Scientist: Which surface of this bacterial acylphosphatase does the antibody Fv cover? These are the starting sequences.

Target: MPAKKILYSGRVQGVGFRYSTKQIASGFEVTGSVKNLPDGRVELLACAQDAEELEAFLAAIDESSLGSLIKERETTAVTPPAGMRGFVIER

Antibody: VH: QVQLVQSGAEVKKPGASVKVSCKASGYDFLFKAIHWVRQAPGQGLEWMGRIFPLVGLKKYAPRLQDRVTMTRDTSTSTVYMELSSLRSEDTAVYYCARLEKDIPGLKDVWGQGTTVTVSS VL: DVVMTQSPLSLPVTLGQPASISCKSSQSLVDFYGDIRLNWFQQRPGQSPRRLIYKVSNRDSGVPDRFSGSGSGTDFTLKISRVEAEDVGVYYCMQKIKLPYTFGQGTRLEIK

Predicted starting complex, target first:
């Protein structure tokens, strides 16, 4: 099952990044979480039953106004956590 | 209240194109995908594709991907579906719909439908 | 594509009697989290489709409790415990496990 963890670097904290990411997620069949990390990055955990749906969601983030705030992305394929049925802001 | 209002009925000849509009109101248009579903006379429903209005990102059904184009105008909260190279089997009612995630409290919203008749 | 097959396609029912509609999928509709991505829609005469049930058995708000859904991986059933005149229409199952979303052929429920 497709799941990815993305670490976003740049002007990503304190600018509504997590809120906007959750708004975008509401338009896709994705689950997961987004949270601020102590090192100034934002962690996105995104899961979708369909790999193409997952990639469409990630592309929508990059093509939105959020895209201009991101300097770097570190993307890792991960195992989806059990019981992650919604999309939430953590912390 | 949340509404999707579609443009009126169309009669077309084979080989022509049709462009159906779907105007959204009553919710945050940019952040909800709009889907298109059609229904041939006396037949079932066929999903045609969707568009995510914030960035205009689209996904089309493979059967239709070479003939369908979906666009949006964010200033008027309107999406459009254009189907080219029409054939008689494209005669159908075309619906736009805001199909929600399958979670408690979220409801789908459908347009009233647009009849497109393709006849020679 | 996931093929959805409904039976019967025509369902004449006496008012007050139960009705049962079958839907079968060409592949499992179970997602990674164990949710079964099968929804039911109703289309009354002259109206747009309306979702009744999502994820096999969850009724949308405003849907009478005489409607119930059940099933597993590939075999699903919509039941109406006591058919009322307002239930006339066409019923569709739809899978949401993968794009393109696909519907069953529809079951036309009529009062005889």
């Amino acid at each position: 099952m497709p799941a990815k963890k993305i670490l976003y670097s740049g002007r990503v904290q304190g600018v509504g990044f997590r809120y906007s990411t959750k708004q975008i997620a509401s338009g896709f069949e994705v689950t997961g979480s987004v949270k601020n990390l102590p090192d100034g990055r934002v962690e996105l955990l995104a899961c979708a039953q369909d790999a193409e749906e997952l990639e469409a969601f990630l592309a929508a983030i990059d093509e939105s106004s959020l895209g201009s705030l991101i300097k770097e992305r570190e993307t890792t394929a991960v195992t989806p956590p059990a019981g992650m049925r919604g999309f939430v802001i953590e912390r | 209240q949340v509404q999707l209002v579609q443009s009126g009925a169309e009669v077309k000849k084979p080989g022509a194109s049709v462009k159906v509009s779907c105007k959204a109101s009553g919710y945050d248009f940019l952040f909800k995908a709009i889907h298109w579903v059609r229904q041939a006379p006396g037949q079932g429903l066929e999903w045609m594709g969707r568009i995510f209005p914030l960035v205009g990102l689209k996904k089309y059904a493979p059967r239709l991907q070479d003939r369908v184009t979906m666009t949006r105008d964010t200033s008027t909260s309107t999406v459009y579906m254009e189907l080219s190279s029409l054939r008689s089997e494209d005669t159908a009612v075309y619906y736009c719909a805001r199909l929600e995630k399958d979670i408690p409290g979220l409801k789908d919203v459908w347009g009233q439908g647009t009849t497109v008749t393709v006849s020679s | 594509d996931v093929v959805m097959t409904q039976s019967p396609l025509s369902l004449p029912v006496t008012l007050g009697q139960p009705a049962s509609i079958s839907c079968k999928s060409s592949q499992s509709l179970v997602d990674f989290y164990g949710d079964i991505r099968l929804n039911w829609f109703q289309q009354r005469p002259g109206q747009s489709p309306r979702r009744l049930i999502y994820k096999v058995s969850n009724r949308d708000s405003g849907v009478p409790d005489r409607f119930s859904g059940s099933g597993s991986g590939t075999d699903f059933t919509l039941k109406i415990s006591r058919v009322e005149a307002e239930d006339v229409g066409v019923y569709y199952c739809m899978q949401k496990i993968k794009l393109p979303y696909t519907f069953g052929q529809g079951t036309r429920l009529e009062i005889k």

Colleague: The heavy chain lies across two target helices, around I24 and A60, and the loop containing F28. The light chain covers a neighbouring patch that includes target M1, E29, Q49 and R85. Numbering runs sequentially along each chain, without an antibody numbering scheme. All structures and mutation effects here come from computational prediction, not measurement. Each round is compared with the template, the best design so far.

Scientist: What happens with heavy L57→I + light I97→L?

Colleague: The pair is predicted to bind more tightly and becomes the template. Heavy L57 rests against target F28 and A56, whereas isoleucine, branching nearer the backbone, meets target A59, A60 and E63. Light 97 touches target Q49 either way. The shift along the helix may help, but neither mutation is isolated.

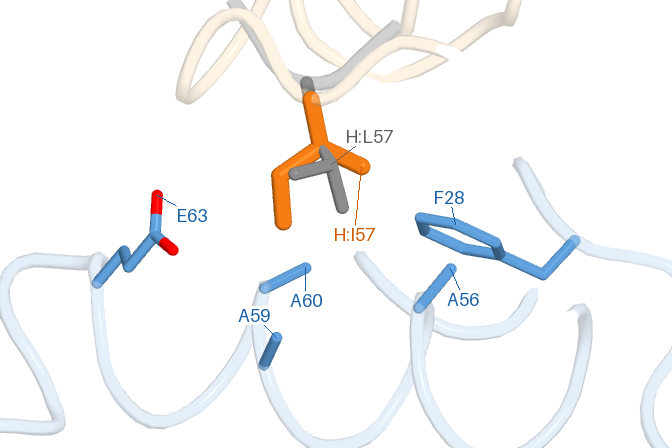
Heavy L57→I, with the old side chain gray, the new one orange, and target F28, A56, A59, A60 and E63 blue. Dashes in these pictures mark polar contacts in a single prediction; some don't hold up in repeat predictions, and the text doesn't count them.

Scientist: And heavy A33→V?

Colleague: It ranks lower. Alanine only grazes target G27, while valine sits against it. Closer contact evidently isn't enough, and valine's branched shape may fit awkwardly here.

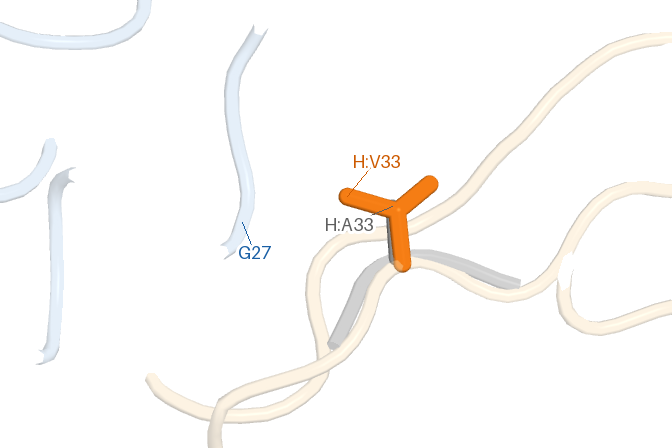
Heavy A33→V beside target G27.

Scientist: What about heavy L106→K + light V56→G?

Colleague: That is a predicted gain, and both mutations carry forward. Neither position has a lasting contact with the target before or after, and heavy K101 stops leaning on target E29. The contacts don't explain the improvement.

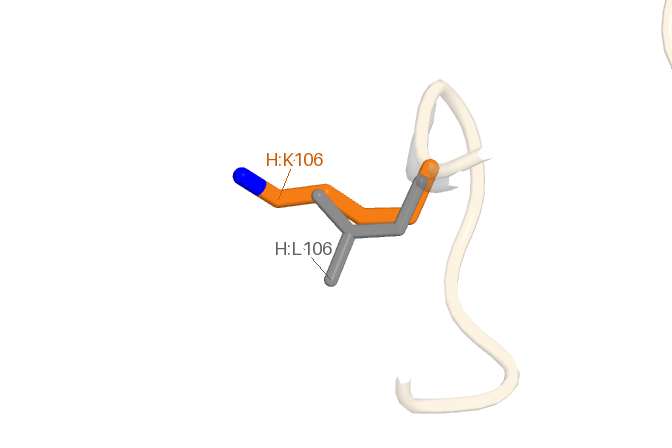
Heavy L106→K, with no target residue near enough to show.

Scientist: How does heavy V55→T + heavy I57→V fare?

Colleague: It is predicted to bind far more weakly. Heavy 55 still meets target A60, E63 and S64, but now brings a hydroxyl with no apparent hydrogen-bond partner on the target. The shorter heavy V57 trades target E63 for A56. Burying a polar group, trimming the neighbouring side chain, or both could be responsible.

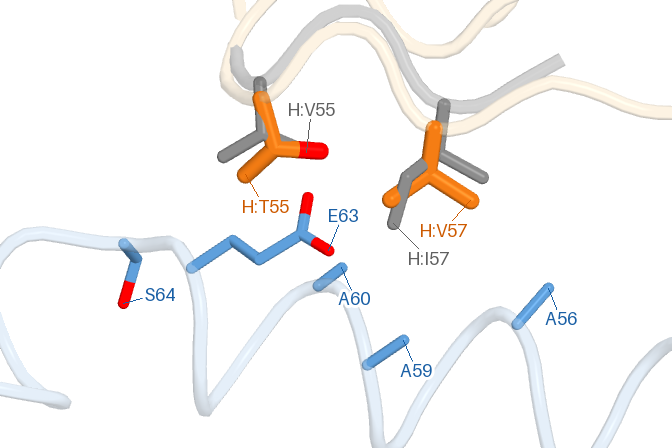
Heavy V55→T + heavy I57→V with target A56, A59, A60, E63 and S64.

Scientist: What comes of light D31→N + light I36→T?

Colleague: A large predicted loss. Light 31 just brushes target Q49 in both forms, and light 36 makes no stable contact in either. A negative charge and a hydrophobic side chain leave the same loop, but the contacts reveal no cause.

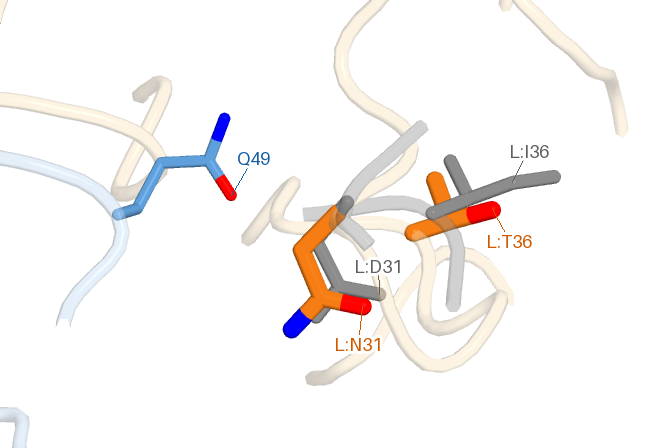
Light D31→N + light I36→T with target Q49.

Scientist: And light D31→N alone?

Colleague: Predicted binding is reduced, though less than with the pair. The marginal contact with target Q49 persists. Asparagine is about aspartate's size but neutral, so the charge may support the loop's shape or electrostatics.

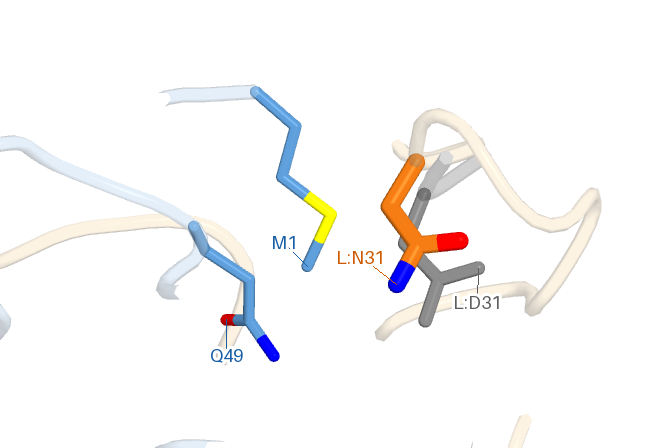
Light D31→N near target M1 and Q49.

Scientist: What does the round with heavy K101→N + light D31→S show?

Colleague: It ranks far lower. Heavy K101 hydrogen-bonds to the backbone of target A25, F28 and V30, while asparagine bonds to that of target S26 and F28. Lysine's long reach and positive tip probably suit the carbonyls at this helix end. Light S31 settles against target Q49, but nearby light Y33 exchanges its hydrogen bonds with target T31 and M84 for one to the P81 backbone. Either mutation could contribute.

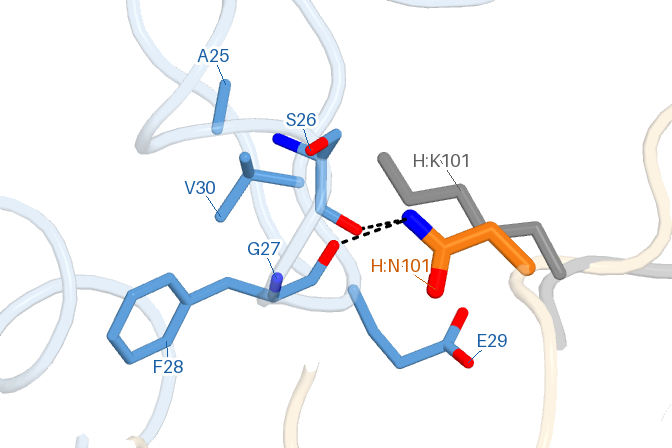
Heavy K101→N beside the target stretch from A25 to V30.

Scientist: What about light F32→L?

Colleague: It is predicted to bind worse. Phenylalanine lies against target M1 and P80; leucine keeps M1 but meets Q49 in place of P80. Aromatic rings often stack well on proline, so that lost contact is a plausible cause.

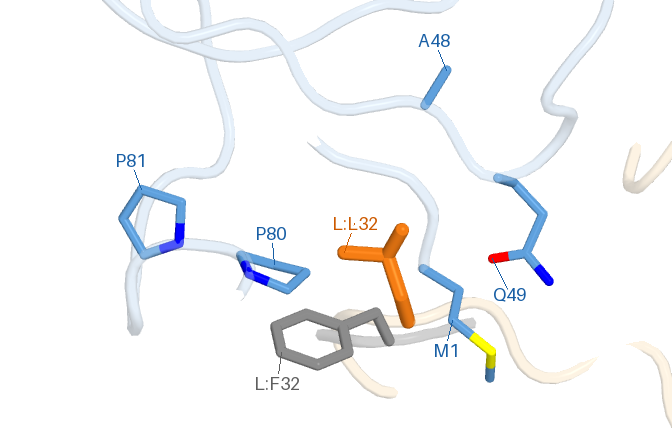
Light F32→L among target M1, A48, Q49, P80 and P81.

Scientist: And heavy A33→F?

Colleague: Predicted binding is improved, making this the template. Where alanine hardly reaches target G27, the ring covers both G27 and F28. Heavy F52 gives up target G27, and heavy K101 loses its bond to target V30, but the trade appears worthwhile. Glycine leaves the backbone exposed, and a flat ring may lie over it and extend to F28 in a way valine cannot.

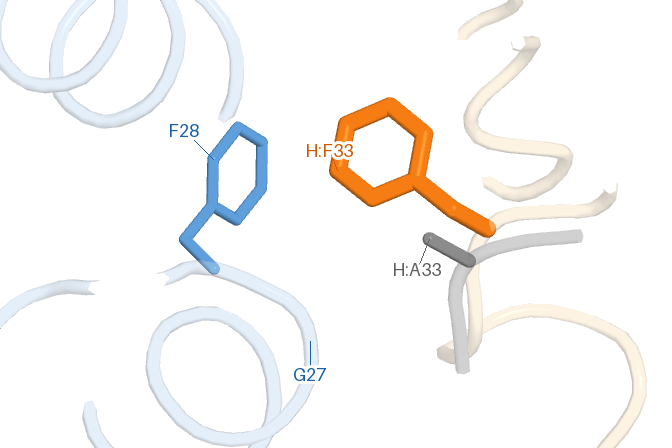
Heavy A33→F with target G27 and F28.

Scientist: How does heavy F52→L + light L97→Y do?

Colleague: It ranks lower. Heavy F52 spans target I24, F28 and A60, of which leucine retains only F28. Light Y97 stays against target Q49 and adds a hydrogen bond to it. Thinner coverage of the hydrophobic patch may outweigh that bond, although tyrosine could have its own cost.

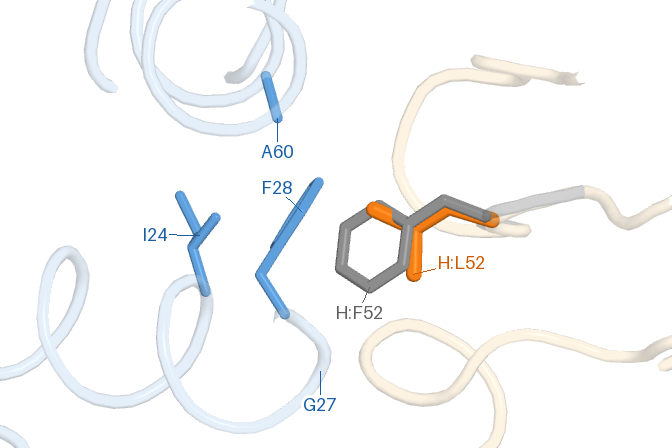
Heavy F52→L with target I24, G27, F28 and A60.

Scientist: What about heavy F52→M + light F32→I?

Colleague: That design is predicted to bind more weakly. Methionine keeps target I24 and F28 but misses A60. Light I32 loses target P80 and leans on Q49, while neighbouring light Y33 loses its contact with target M1 and its bond to the M84 backbone. Aliphatic side chains seem imperfect substitutes for these rings, though the two effects aren't separated.

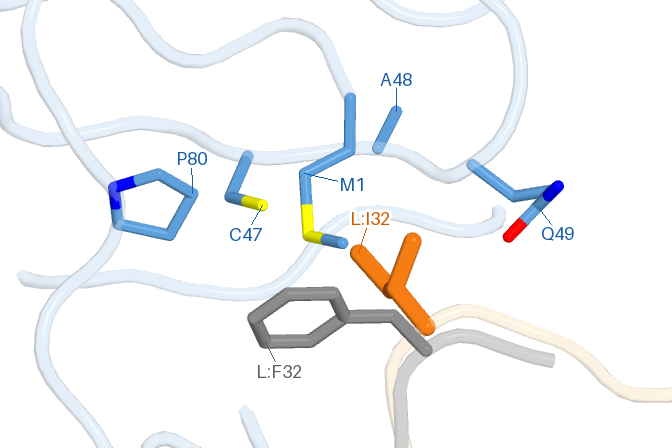
Light F32→I among target M1, C47, A48, Q49 and P80.

Scientist: What follows from heavy F31→I + light Y33→S?

Colleague: A predicted loss. Heavy F31 rests on target Q23 and I24, whereas isoleucine only skims Q23, S26 and G27. Light Y33 nestles among target M1, T31, M84 and R85, with hydrogen bonds as well; serine merely grazes target Q49. Light F32 also leaves target P80. Both substitutions shed contact, so either could matter.

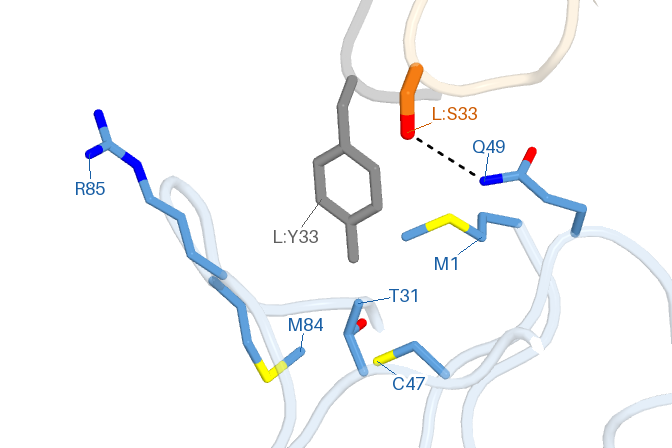
Light Y33→S with target M1, T31, C47, Q49, M84 and R85.

Scientist: And heavy F52→V + heavy K101→D?

Colleague: Predicted binding is greatly reduced. The antibody can't be placed reliably, so there are no new contacts to read. Judging from the template, valine may underfill the patch at target I24, F28 and A60, and aspartate cannot donate the hydrogen bonds that lysine gives the target backbone.

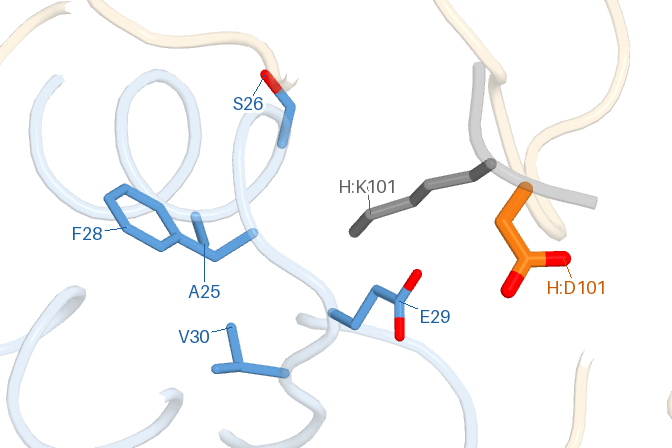
Heavy K101→D with target A25, S26, F28, E29 and V30.

Scientist: What happens with heavy F31→R + light R37→Q?

Colleague: It is predicted to bind much worse. Arginine at heavy 31 keeps target Q23 but loses the hydrophobic I24. Light R37 forms a salt bridge with target E29, while the shorter, neutral glutamine finds no regular partner. Losing nonpolar contact and a charge pair together may explain the size of the drop.

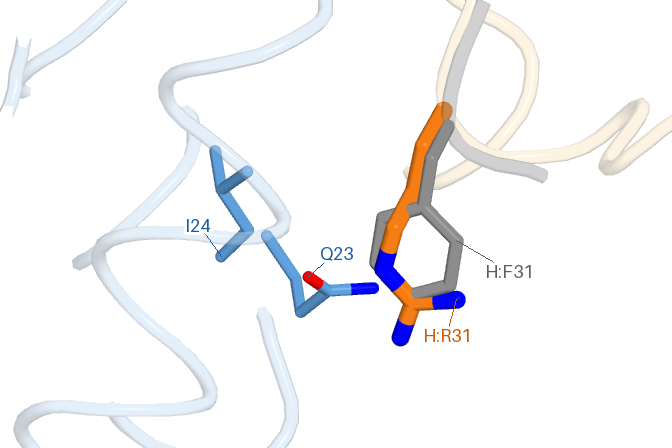
Heavy F31→R beside target Q23 and I24.

Scientist: How about light D31→N + light D35→W?

Colleague: This pair ranks lower. Tryptophan lies against target R85 but cannot make aspartate's salt bridge to it, and light 31 still only brushes target Q49. Light F32 and Y33 lose hydrogen bonds to target Q49 and M84 respectively, and heavy K101 comes off target S26. Since light D31→N alone is a predicted loss on an earlier template, tryptophan's share is uncertain.

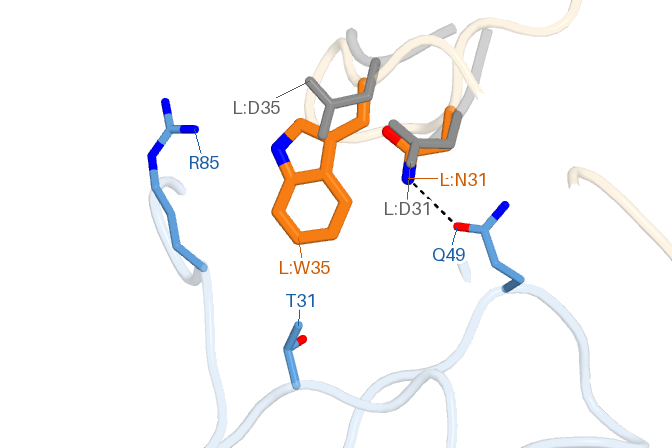
Light D31→N + light D35→W with target T31, Q49 and R85.

Scientist: And light I36→T alone?

Colleague: Predicted binding is essentially unchanged, and the template stays. Neither side chain engages the target consistently. The large loss alongside light D31→N may therefore reflect the combination, though the template has changed since that round.

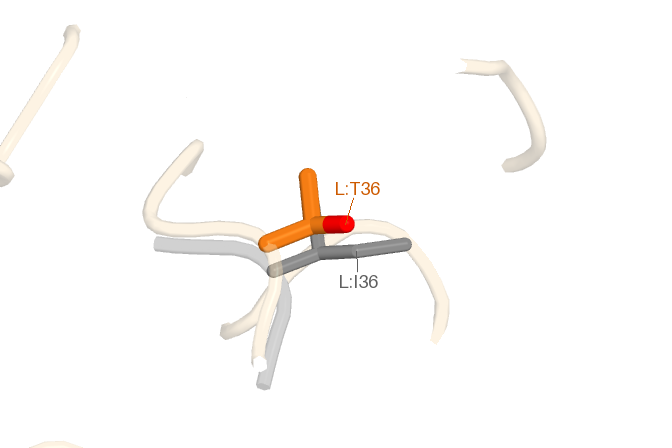
Light I36→T, with no target residue within drawing range.

Scientist: What does heavy E100→Q do?

Colleague: It ranks about the same and isn't kept. Neither residue holds a contact with the target. A hydrogen bond appears between heavy K32 and target S26, without any clear predicted benefit.

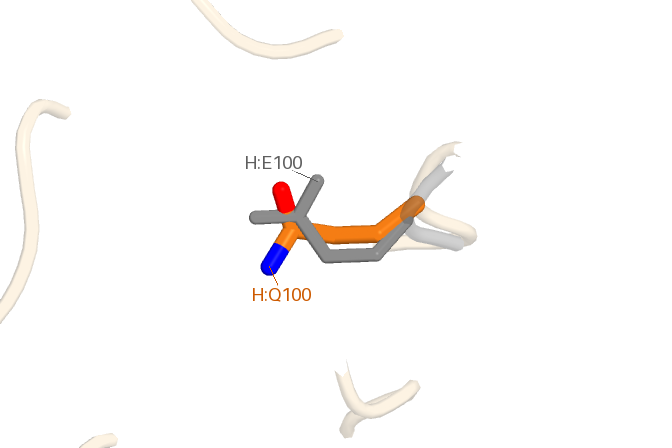
Heavy E100→Q, with no target residue close enough to appear.

Scientist: And heavy I57→R?

Colleague: It is predicted to bind about equally well, so isoleucine stays. Isoleucine touches target A59, A60 and E63; arginine runs along A56 and A59 and forms a salt bridge with E63. The charge pair may just offset the lost A60 contact and the cost of restraining a flexible side chain.

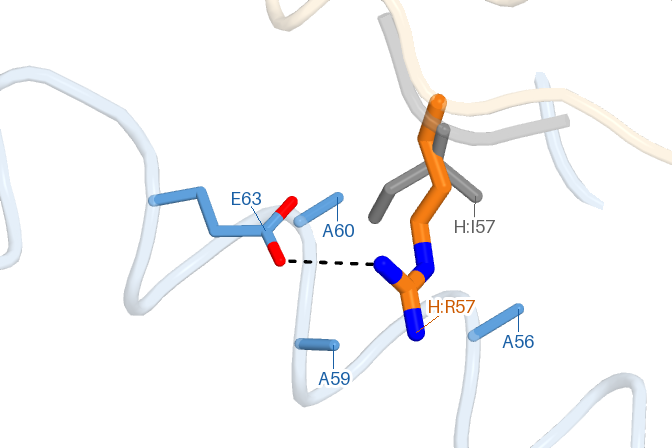
Heavy I57→R with target A56, A59, A60 and E63.

Scientist: Which design is best overall?

Colleague: The one carrying heavy A33→F + heavy L57→I + heavy L106→K + light V56→G + light I97→L. It is predicted to bind far better than the start, with a confidently modelled interface.

Its sequence is: VH: QVQLVQSGAEVKKPGASVKVSCKASGYDFLFKFIHWVRQAPGQGLEWMGRIFPLVGIKKYAPRLQDRVTMTRDTSTSTVYMELSSLRSEDTAVYYCARLEKDIPGKKDVWGQGTTVTVSS VL: DVVMTQSPLSLPVTLGQPASISCKSSQSLVDFYGDIRLNWFQQRPGQSPRRLIYKGSNRDSGVPDRFSGSGSGTDFTLKISRVEAEDVGVYYCMQKLKLPYTFGQGTRLEIK

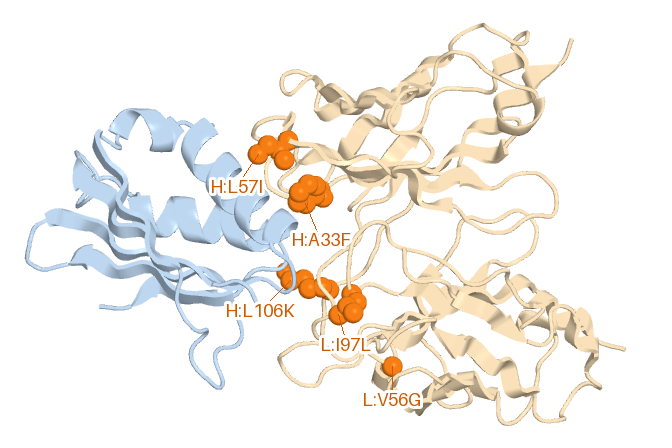
The whole final complex, with the target pale blue, the antibody pale orange, and side chains that differ from the start as orange spheres.

Scientist: So what does this target want from a binder?

Colleague: The predictions favor aromatic rings at heavy 31, 33 and 52, covering target I24, G27, F28 and A60. They also favor light F32 against target M1 and P80, and light Y33 for both its ring and its hydrogen bonds around target T31 and M84. The evidence is cleanest for heavy F33 and light F32, where single mutations isolate the effect.

Around those rings, the preferred design offers heavy K101 to the target backbone at the helix end, light R37 to target E29, and light D35 to target R85, although their support comes from paired mutations. Heavy R50 and K59 form salt bridges with target E53 and E52 but are never varied. Along the target helix at A60, heavy V55 works with either isoleucine or arginine at heavy 57.

The predictions argue against replacing the rings with smaller side chains, putting valine at heavy 33, combining threonine at heavy 55 with valine at heavy 57, or removing the interface charges. They also favor keeping aspartate at light 31, even though it scarcely reaches the target.